Antibody variants against a HicB-like antitoxin

The target is a HicB-like antitoxin domain-containing protein: MKKAFRYNIIFRPEPEGGFTAIIPSLPGCVTHGRNLLEAKRMATDAIEGYIASLEKHKEPIPNDEENFFASVEVKSIHVHG

The starting antibody Fv, with heavy (HC) and light (LC) chains each numbered sequentially: VH: QVQLQESGPGLVKPSETLSLTCTVSGFSDPYQIIHWVRQAPGKGLEWLGVIDTSGDKFYNTPFTSRLTISVDTSKNQFSLKLSSVTAADTAVYYCARESGLSFDHWGQGTLVTVSS VL: EIVLTQSPDFQSVTPKEKVTITCRASQSVENQLHWYQQKPDQSPKLLIKHASTLHSGIPSRFSGSGSGTDFTLTINSLEAEDAATYYCQQTLSLPVTFGQGTKLEIK

Predicted starting complex, target first:
Amino acid sequence: MKKAFRYNIIFRPEPEGGFTAIIPSLPGCVTHGRNLLEAKRMATDAIEGYIASLEKHKEPIPNDEENFFASVEVKSIHVHG
Amino acid sequence: QVQLQESGPGLVKPSETLSLTCTVSGFSDPYQIIHWVRQAPGKGLEWLGVIDTSGDKFYNTPFTSRLTISVDTSKNQFSLKLSSVTAADTAVYYCARESGLSFDHWGQGTLVTVSS
Amino acid sequence: EIVLTQSPDFQSVTPKEKVTITCRASQSVENQLHWYQQKPDQSPKLLIKHASTLHSGIPSRFSGSGSGTDFTLTINSLEAEDAATYYCQQTLSLPVTFGQGTKLEIK
């Protein structure tokens, strides 16, 4: 019986170094790592814990398998540096 | 059915490069995090480094100048090369899978002897 | 680098006795402290993960406790098959580190 679930992760570089990992399909699932590999390891562990909590409380479990990313460019915005 | 298996030559001459392969099978998750650990005869466990299936890696500090870890996802193979070996590099070499931050699966290990 | 120091280095124990092995971390590893058993000529085997969670298939006589910097592995009623070397491991921070090991013999 196959039970593979996939989750998309956004990694945001931090000014102090390292990355914040945000899992958009799992609200509040946010972790941090001092480098990209650490951030990925921490995110994977956090996702597993988040899903276990959803199962315990019999809540729907999101899955990003069907989701995809796209980008669009919009008109310029003036930014004061 | 989950398996990791190390392979490579058992004897390596001093100053040459030690080259090992870890073949990974039986996992349903395409994303893997693989660690390399060695153990000199009668000694403890020494962590060498880690790589994921995307090729992101981290080496233990004493090995940064001599160690190369890589992945070939088309073959489900993770490779280790250690250059300029000496007798001090004689050890059993293991690969291990990380899941939930612990090492839940280990290969059986392969002994590499560095000798003239 | 986080240094893990185990105590004792070696212990000779009578069957059915309670055995405790300690692991002290040089800085907090939260609960990311794991215990492995290694028998001669075998690969390490995961016993306890996240300080206190028994790994699947491991006998219930094994247990773990602690958090932060001080951790304990307990074998409540030692069996002959438990003769092995035991290692603690932290995975919170790279590089991953192991304790020096505790060799346990049966008398």
């Amino acid at each position: 019986m196959k039970k593979a679930f996939r989750y998309n992760i956004i990694f945001r570089p931090e000014p102090e170094g390292g990355f914040t990992a945000i899992i958009p399909s799992l609200p509040g699932c946010v972790t941090h790592g001092r480098n990209l590999l650490e951030a990925k390891r921490m995110a994977t562990d956090a996702i597993e814990g988040y899903i276990a909590s959803l199962e315990k409380h019999k809540e729907p479990i999101p899955n990003d398998e069907e989701n995809f990313f796209a980008s669009v460019e919009v008109k310029s915005i003036h930014v004061h540096g | 059915q989950v398996q990791l298996q190390e392979s490579g030559p058992g004897l390596v001459k001093p100053s040459e490069t030690l080259s090992l392969t870890c073949t990974v099978s039986g996992f349903s998750d395409p994303y893997q995090i693989i660690h390399w650990v060695r153990q000199a005869p009668g000694k403890g466990l020494e962590w060498l480094g880690v790589i994921d299936t995307s090729g992101d890696k981290f080496y233990n500090t004493p090995f940064t100048s001599r160690l190369t870890i890589s992945v070939d996802t088309s073959k489900n193979q993770f490779s280790l090369k250690l250059s300029s070996v000496t007798a001090a590099d004689t050890a059993v070499y293991y690969c291990a899978r990380e899941s939930g931050l612990s090492f839940d699966h280990w290969g059986q290990g392969t002994l590499v002897t560095v000798s003239s | 680098e986080i240094v893990l120091t185990q105590s004792p280095d070696f212990q000779s124990v009578t069957p059915k006795e309670k055995v405790t092995i300690t692991c002290r971390a040089s800085q907090s590893v939260e609960n990311q402290l794991h215990w492995y058993q290694q028998k001669p000529d075998q690969s390490p085997k995961l016993l306890i993960k996240h300080a206190s969670t028994l790994h699947s298939g491991i006998p219930s006589r094994f247990s773990g406790s602690g958090s932060g910097t001080d951790f304990t592995l307990t074998i409540n009623s030692l069996e002959a098959e438990d003769a092995a070397t035991y290692y603690c491991q932290q995975t919170l921070s790279l590089p991953v580190t192991f304790g020096q090991g505790t060799k346990l013999e049966i008398k």

Every structure and binding effect here, however plausible, is a computed prediction rather than a measurement.

Round 1. What does HC D56W do to the starting design?

Result: The mutation is computed to be strongly unfavorable. HC Asp56, in CDR-H2, lies against target Leu37 and forms a salt bridge with target Lys40. The variant cannot be placed reliably on the target, so lost charge and added bulk are only likely causes. The starting design remains the current lead.

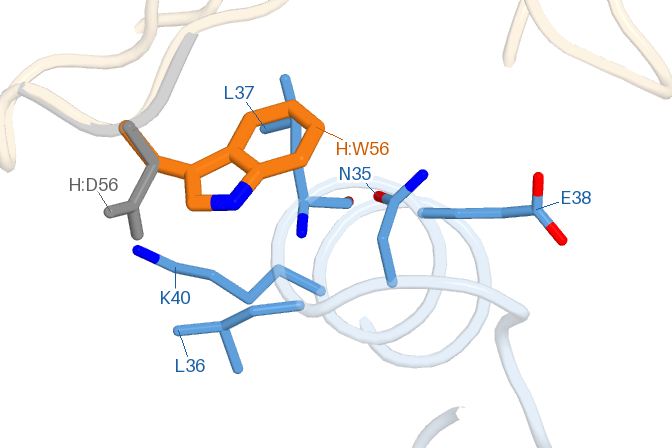
HC D56W overlaid on the earlier pose near target Leu37 and Lys40, with the old side chain gray, the new one orange and target residues blue. Throughout, dashed lines are the polar contacts of just the one model drawn; the text counts only contacts that most of the models share.

Round 2. How do LC Q32K and S93E fare together?

Result: The pair is computed to be favorable and joins the current lead. In CDR-L3, Ser93 hydrogen-bonds to target Arg34, whereas Glu93 rests against it. LC Lys32, like the glutamine before it, only grazes target Asp45. Elsewhere, HC Ser99 and LC His50 gain hydrogen bonds to target Glu48 and Asp45 respectively, while HC Val50 eases off target Leu37. Both new charges complement their target neighbors, which may explain the gain, but neither can be credited alone.

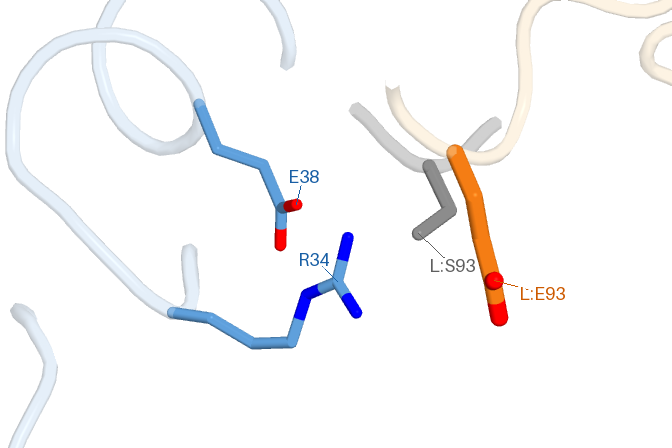
LC S93E beside target Arg34 and Glu38.

Round 3. What follows from HC D52E with LC H50A, L92F and E93R?

Result: This set is computed to be unfavorable. LC Ala50 gives up the hydrogen bond to target Asp45, and LC Arg93 pairs with target Glu38 but brings positive charge near target Arg34. HC Glu52 keeps the aspartate's contacts, yet HC Tyr31 and Ser54 lose target Lys40, and HC Ile33 loses target Arg41. These costs seem to outweigh new packing, including LC Phe92 against target Met42.

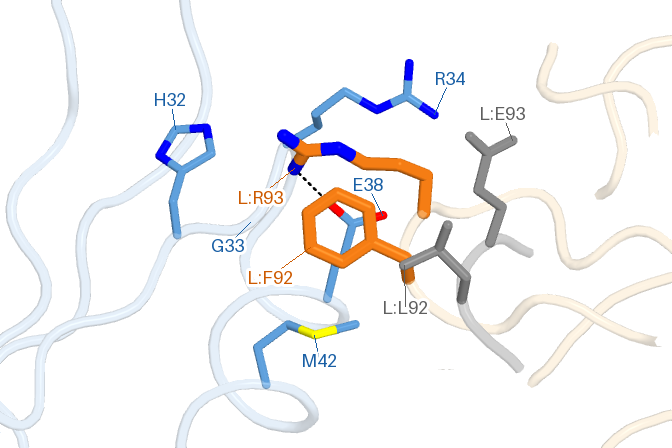
LC E93R and L92F with target Arg34, Glu38 and Met42.

Round 4. What about HC K57L with LC H50Y?

Result: The combination is computed to be unfavorable. HC position 57 stays peripheral to target Leu37, and LC Tyr50 keeps the hydrogen bond to target Asp45 while adding packing. The cost may be indirect, since HC Ser99 and the HC Gly100 backbone lose their hydrogen bonds to target Glu48.

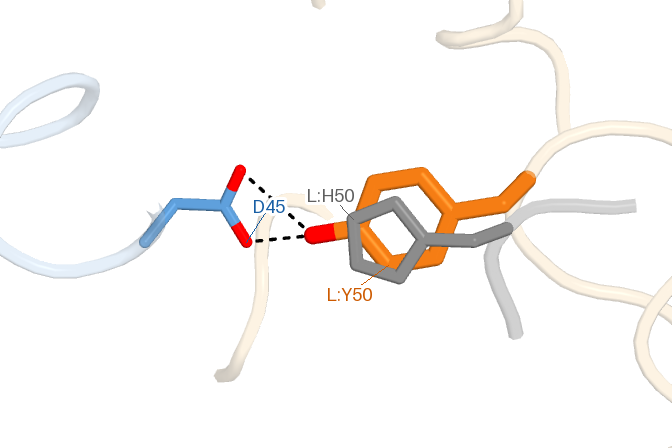
LC H50Y next to target Asp45.

Round 5. How does the current lead respond to HC V50E and F58D?

Result: The effect is computed to be highly unfavorable. Both original CDR-H2 residues only brush target Leu37, and the variant has no trustworthy pose. Burying a carboxylate near that hydrophobic leucine could be costly, although neither mutation is tested alone.

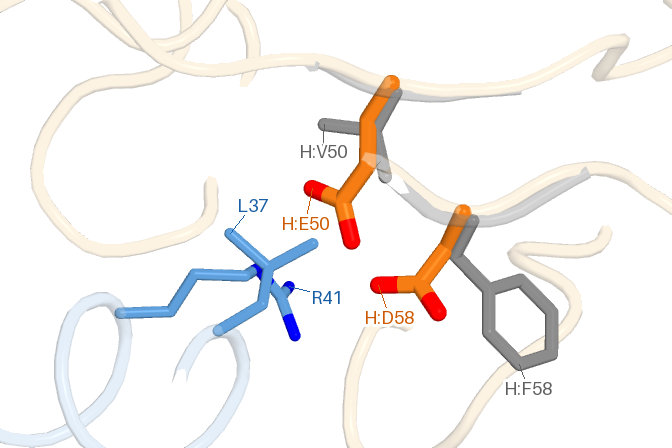
HC V50E and F58D overlaid on the earlier pose near target Leu37 and Arg41.

Round 6. What happens with HC P30D, D52Y and G100R plus LC E93D?

Result: Together they are computed to be strongly unfavorable. In the current lead, HC Asp52 pairs with target Lys40, the HC Gly100 backbone bonds to target Glu48, LC Glu93 meets target Arg34, and HC Pro30 has no lasting contact. The variant's placement is uncertain, but removing the acid beside target Lys40 is a plausible contributor.

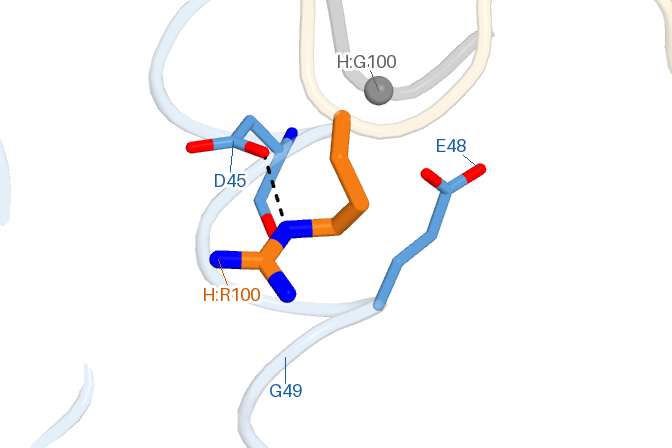
HC G100R near target Asp45, Glu48 and Gly49.

Round 7. What does HC G100A do by itself?

Result: Computed to be favorable, this mutation enters the current lead. In CDR-H3, Ala100 trades glycine's backbone hydrogen bond to target Glu48 for packing against target Asp45 and Glu48. HC Ser99 also loses its bond to that glutamate, while LC Lys32 gains a salt bridge to target Asp45. A methyl group seems to fit this helix surface, and with the new ion pair it apparently outweighs the lost hydrogen bonds.

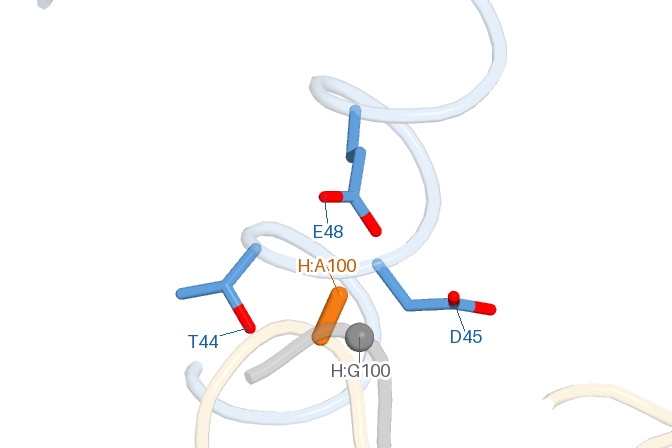
HC G100A with target Thr44, Asp45 and Glu48.

Round 8. And HC F58Y?

Result: The change is computed to be roughly neutral and is not kept. Either ring only skims target Asn35 and Leu37, so the added hydroxyl appears to find no useful partner.

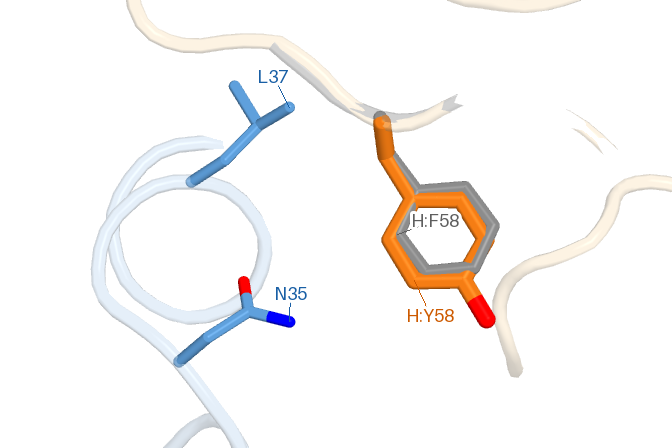
HC F58Y beside target Asn35 and Leu37.

Round 9. How do HC A100K and LC K32R compare with the current lead?

Result: They are computed to be unfavorable. LC Arg32 preserves the salt bridge to target Asp45. HC Lys100 touches target Glu48 without forming an ion pair and loses alanine's packing on target Asp45, to which LC His50 also stops bonding. Despite some new packing elsewhere, the long lysine may fit this acidic patch poorly.

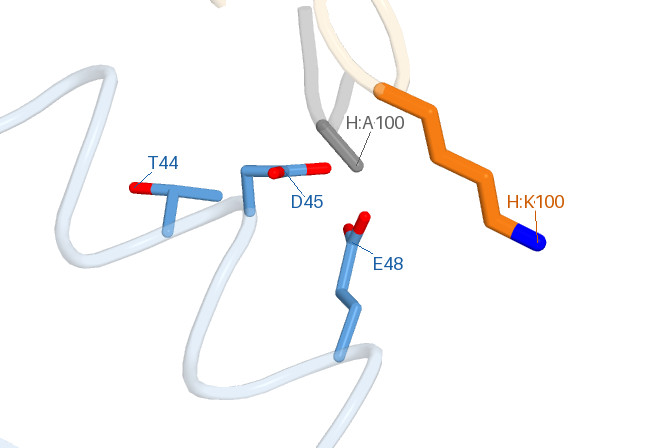
HC A100K near target Thr44, Asp45 and Glu48.

Round 10. What comes of HC Y31F, A100G and L101I with LC E93S?

Result: The outcome is computed to be unfavorable. HC Phe31 and Ile101 keep their predecessors' contacts. HC Gly100 swaps alanine's packing for a backbone hydrogen bond, and LC Ser93 offers target Arg34 only a hydrogen bond, where LC Glu93 by now provides packing and a salt bridge. HC Asp56 also slips off target Leu37. The reversions are the likelier causes, though neither is isolated.

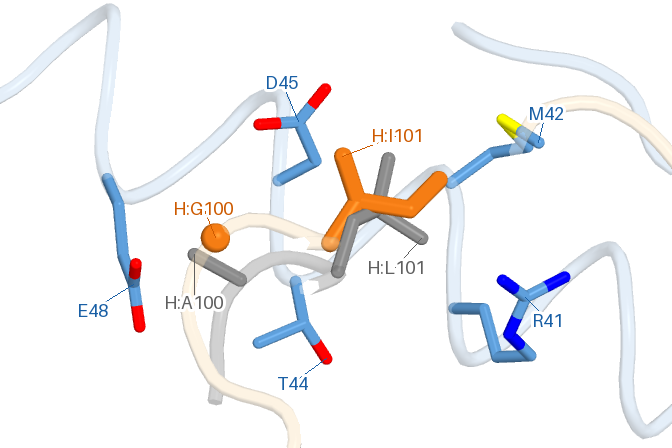
HC L101I and A100G with target Arg41, Met42, Asp45 and Glu48.

Round 11. What is the effect of LC K32H alone?

Result: This single mutation is computed to be strongly unfavorable. Lys32, in CDR-L1, forms a salt bridge with target Asp45, which histidine hardly reaches. Histidine is shorter and mostly uncharged at neutral pH, suggesting that this position needs reach and positive charge.

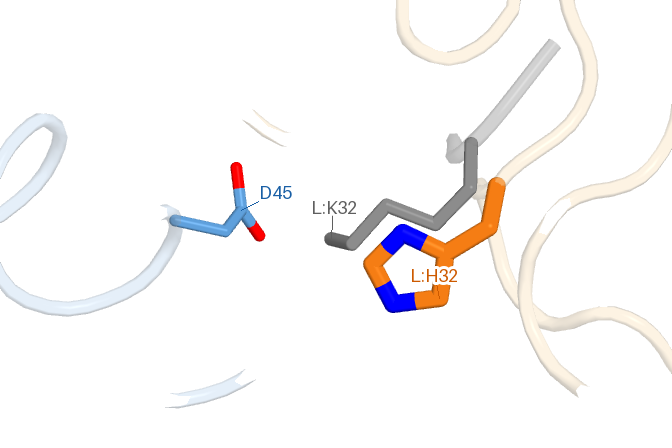
LC K32H next to target Asp45.

Round 12. What happens with HC I33L, S54D and F58E plus LC L94V?

Result: The set is computed to be favorable, and all four mutations pass into the current lead. HC Asp54 turns serine's hydrogen bond to target Lys40 into a salt bridge, joining HC Asp52 and Asp56 around that lysine. HC Glu58 hydrogen-bonds to target Asn35 and lies along target Leu37, both of which phenylalanine only skims. HC Leu33 maintains the packing on target Arg41, while LC Val94 draws back from it and LC Glu93 loses its hold on target Arg34. The new CDR-H2 contacts plausibly drive the gain, but the credit belongs to the group.

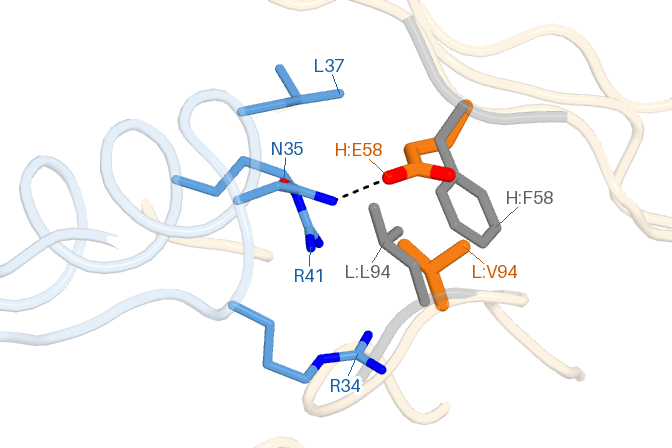
LC L94V and HC F58E among target Arg34, Asn35, Leu37 and Arg41.

Round 13. How does HC A100R fare alongside LC K32H?

Result: The pairing is computed to be highly unfavorable. HC Arg100 keeps alanine's packing and adds salt bridges to target Asp45 and Glu48, while LC His32 loses lysine's bridge to Asp45. Given round 11, the histidine may account for the drop, and the new ion pairs evidently do not compensate.

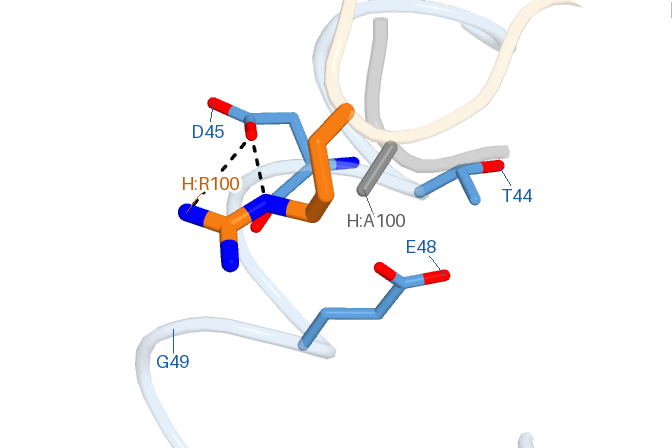
HC A100R beside target Asp45 and Glu48.

Round 14. What about HC D54S and A100G with LC V94L and V96L?

Result: These mutations are computed to be unfavorable. HC Ser54 scarcely reaches target Lys40, aspartate's salt-bridge partner. With HC Gly100, hydrogen bonds to target Glu48 return, but alanine's packing and the bridge from LC Lys32 to target Asp45 disappear, mirroring round 7. Both mutated LC positions stay marginal, so the HC changes probably matter more.

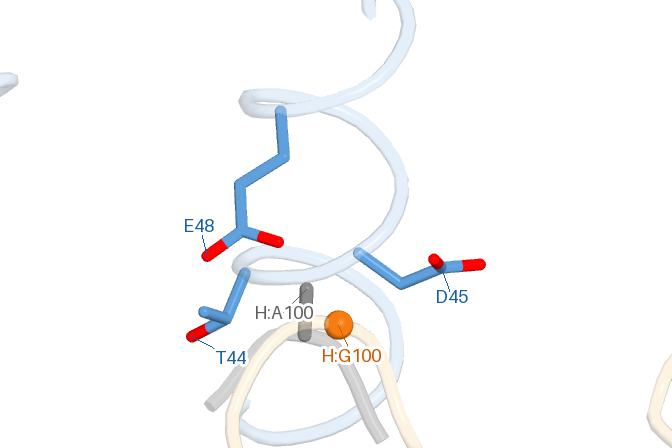
HC A100G with target Thr44, Asp45 and Glu48.

Round 15. What do HC L33M and A100K do together?

Result: Their joint effect is computed to be strongly unfavorable. HC Met33 retains contact with target Arg41 and also reaches target Leu37. As in round 9, HC Lys100 loses the packing on target Asp45, and the LC His50 hydrogen bond goes too. That repetition casts suspicion on the lysine, but the contacts do not explain the larger drop.

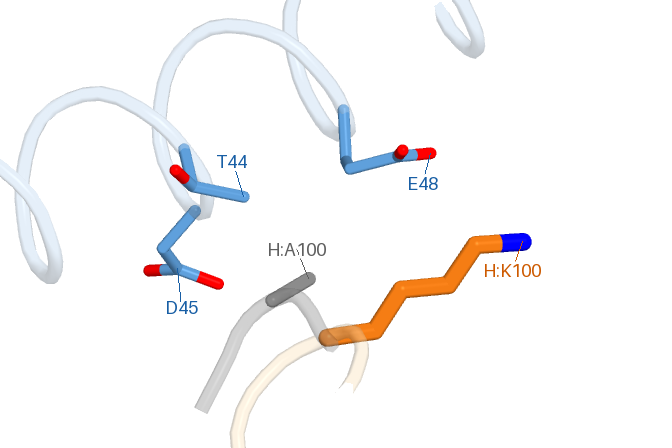
HC A100K beside target Thr44, Asp45 and Glu48.

Round 16. How does the current lead respond to HC E98F and LC L92I?

Result: The pair is computed to be very unfavorable, and no dependable pose emerges. HC Glu98, in CDR-H3, lies against target Arg41 and forms a salt bridge with it, whereas LC Leu92 merely brushes target Met42. Replacing the arginine's charge partner with an aromatic ring is the likelier cause.

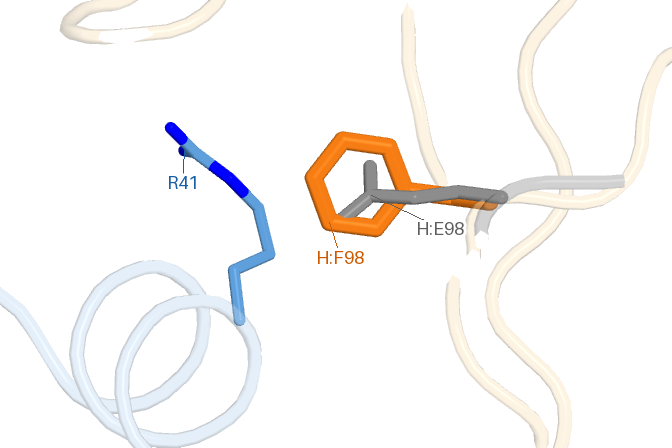
HC E98F next to target Arg41.

Round 17. What follows from HC L33A, E58V, E98G and L101V?

Result: This combination is computed to be strongly unfavorable. HC Ala33, Gly98 and Val101 all lose contact with target Arg41, although the valine still meets target Met42 and Asp45. HC Val58 cannot keep the hydrogen bond to target Asn35. The smaller side chains probably leave the arginine without its surrounding support, which scattered new packing does not replace.

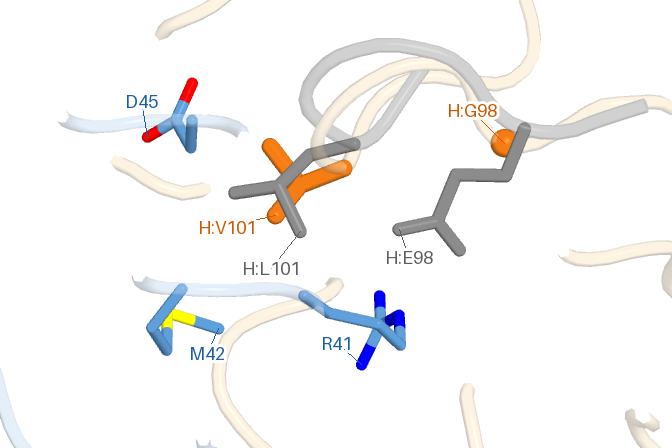
HC L101V and E98G with target Arg41, Met42 and Asp45.

Round 18. What comes of HC Y31F, A100G and L101N with LC K32Q?

Result: The changes are computed to be highly unfavorable. HC Asn101 bonds to the backbone of target Arg41 but gives up leucine's packing on that residue and target Met42. LC Gln32 reduces the salt bridge with target Asp45 to a hydrogen bond, HC Gly100 loses alanine's packing, and HC Phe31 still rests on target Lys40. Hydrogen bonds again seem a poor exchange for packing and charge pairing here.

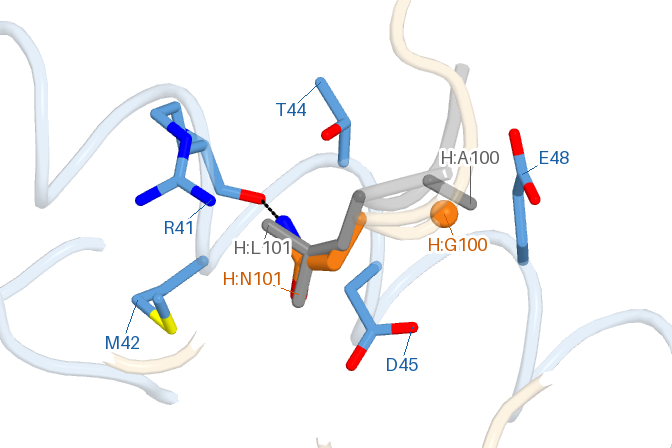
HC L101N and A100G near target Arg41, Met42, Asp45 and Glu48.

The best design overall is the lead from round 12, carrying HC I33L, S54D, F58E and G100A with LC Q32K, S93E and L94V. It is computed to be far more favorable than the start, and its interface is predicted with moderate confidence.

Its sequence is: VH: QVQLQESGPGLVKPSETLSLTCTVSGFSDPYQLIHWVRQAPGKGLEWLGVIDTDGDKEYNTPFTSRLTISVDTSKNQFSLKLSSVTAADTAVYYCARESALSFDHWGQGTLVTVSS VL: EIVLTQSPDFQSVTPKEKVTITCRASQSVENKLHWYQQKPDQSPKLLIKHASTLHSGIPSRFSGSGSGTDFTLTINSLEAEDAATYYCQQTLEVPVTFGQGTKLEIK

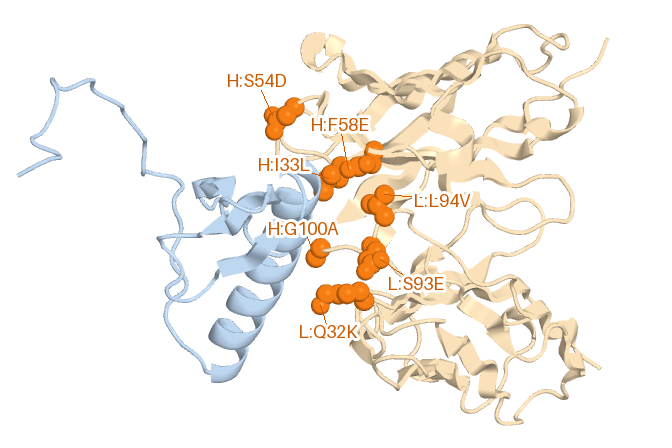
The final complex, with the target pale blue, the antibody pale orange and side chains that differ from the start as orange spheres.

The predictions favor a binder that matches the charges along the target's helix and packs closely between them. Target Lys40 takes aspartates at HC 52, 54 and 56, with HC Tyr31 alongside, while HC Glu58 serves target Asn35 and Leu37. Target Arg41 takes an acid at HC 98, leucine-sized hydrophobic side chains at HC 33 and 101, and a backbone hydrogen bond from LC Thr91. Target Asp45 takes a long, positive side chain at LC 32, a hydrogen bond from LC His50, and a small alanine at HC 100 that also meets target Glu48.

Single mutations support HC Asp56, HC Ala100 and LC Lys32 most directly, and the other preferences are inferred from contacts and grouped changes. The predictions argue against replacing the acids at HC 52, 56 or 98 with aromatic rings, shrinking the side chains around target Arg41, or placing histidine at LC 32. Every variant with lysine or arginine at HC 100 also falls behind, so an opposite charge nearby does not by itself ensure better predicted binding.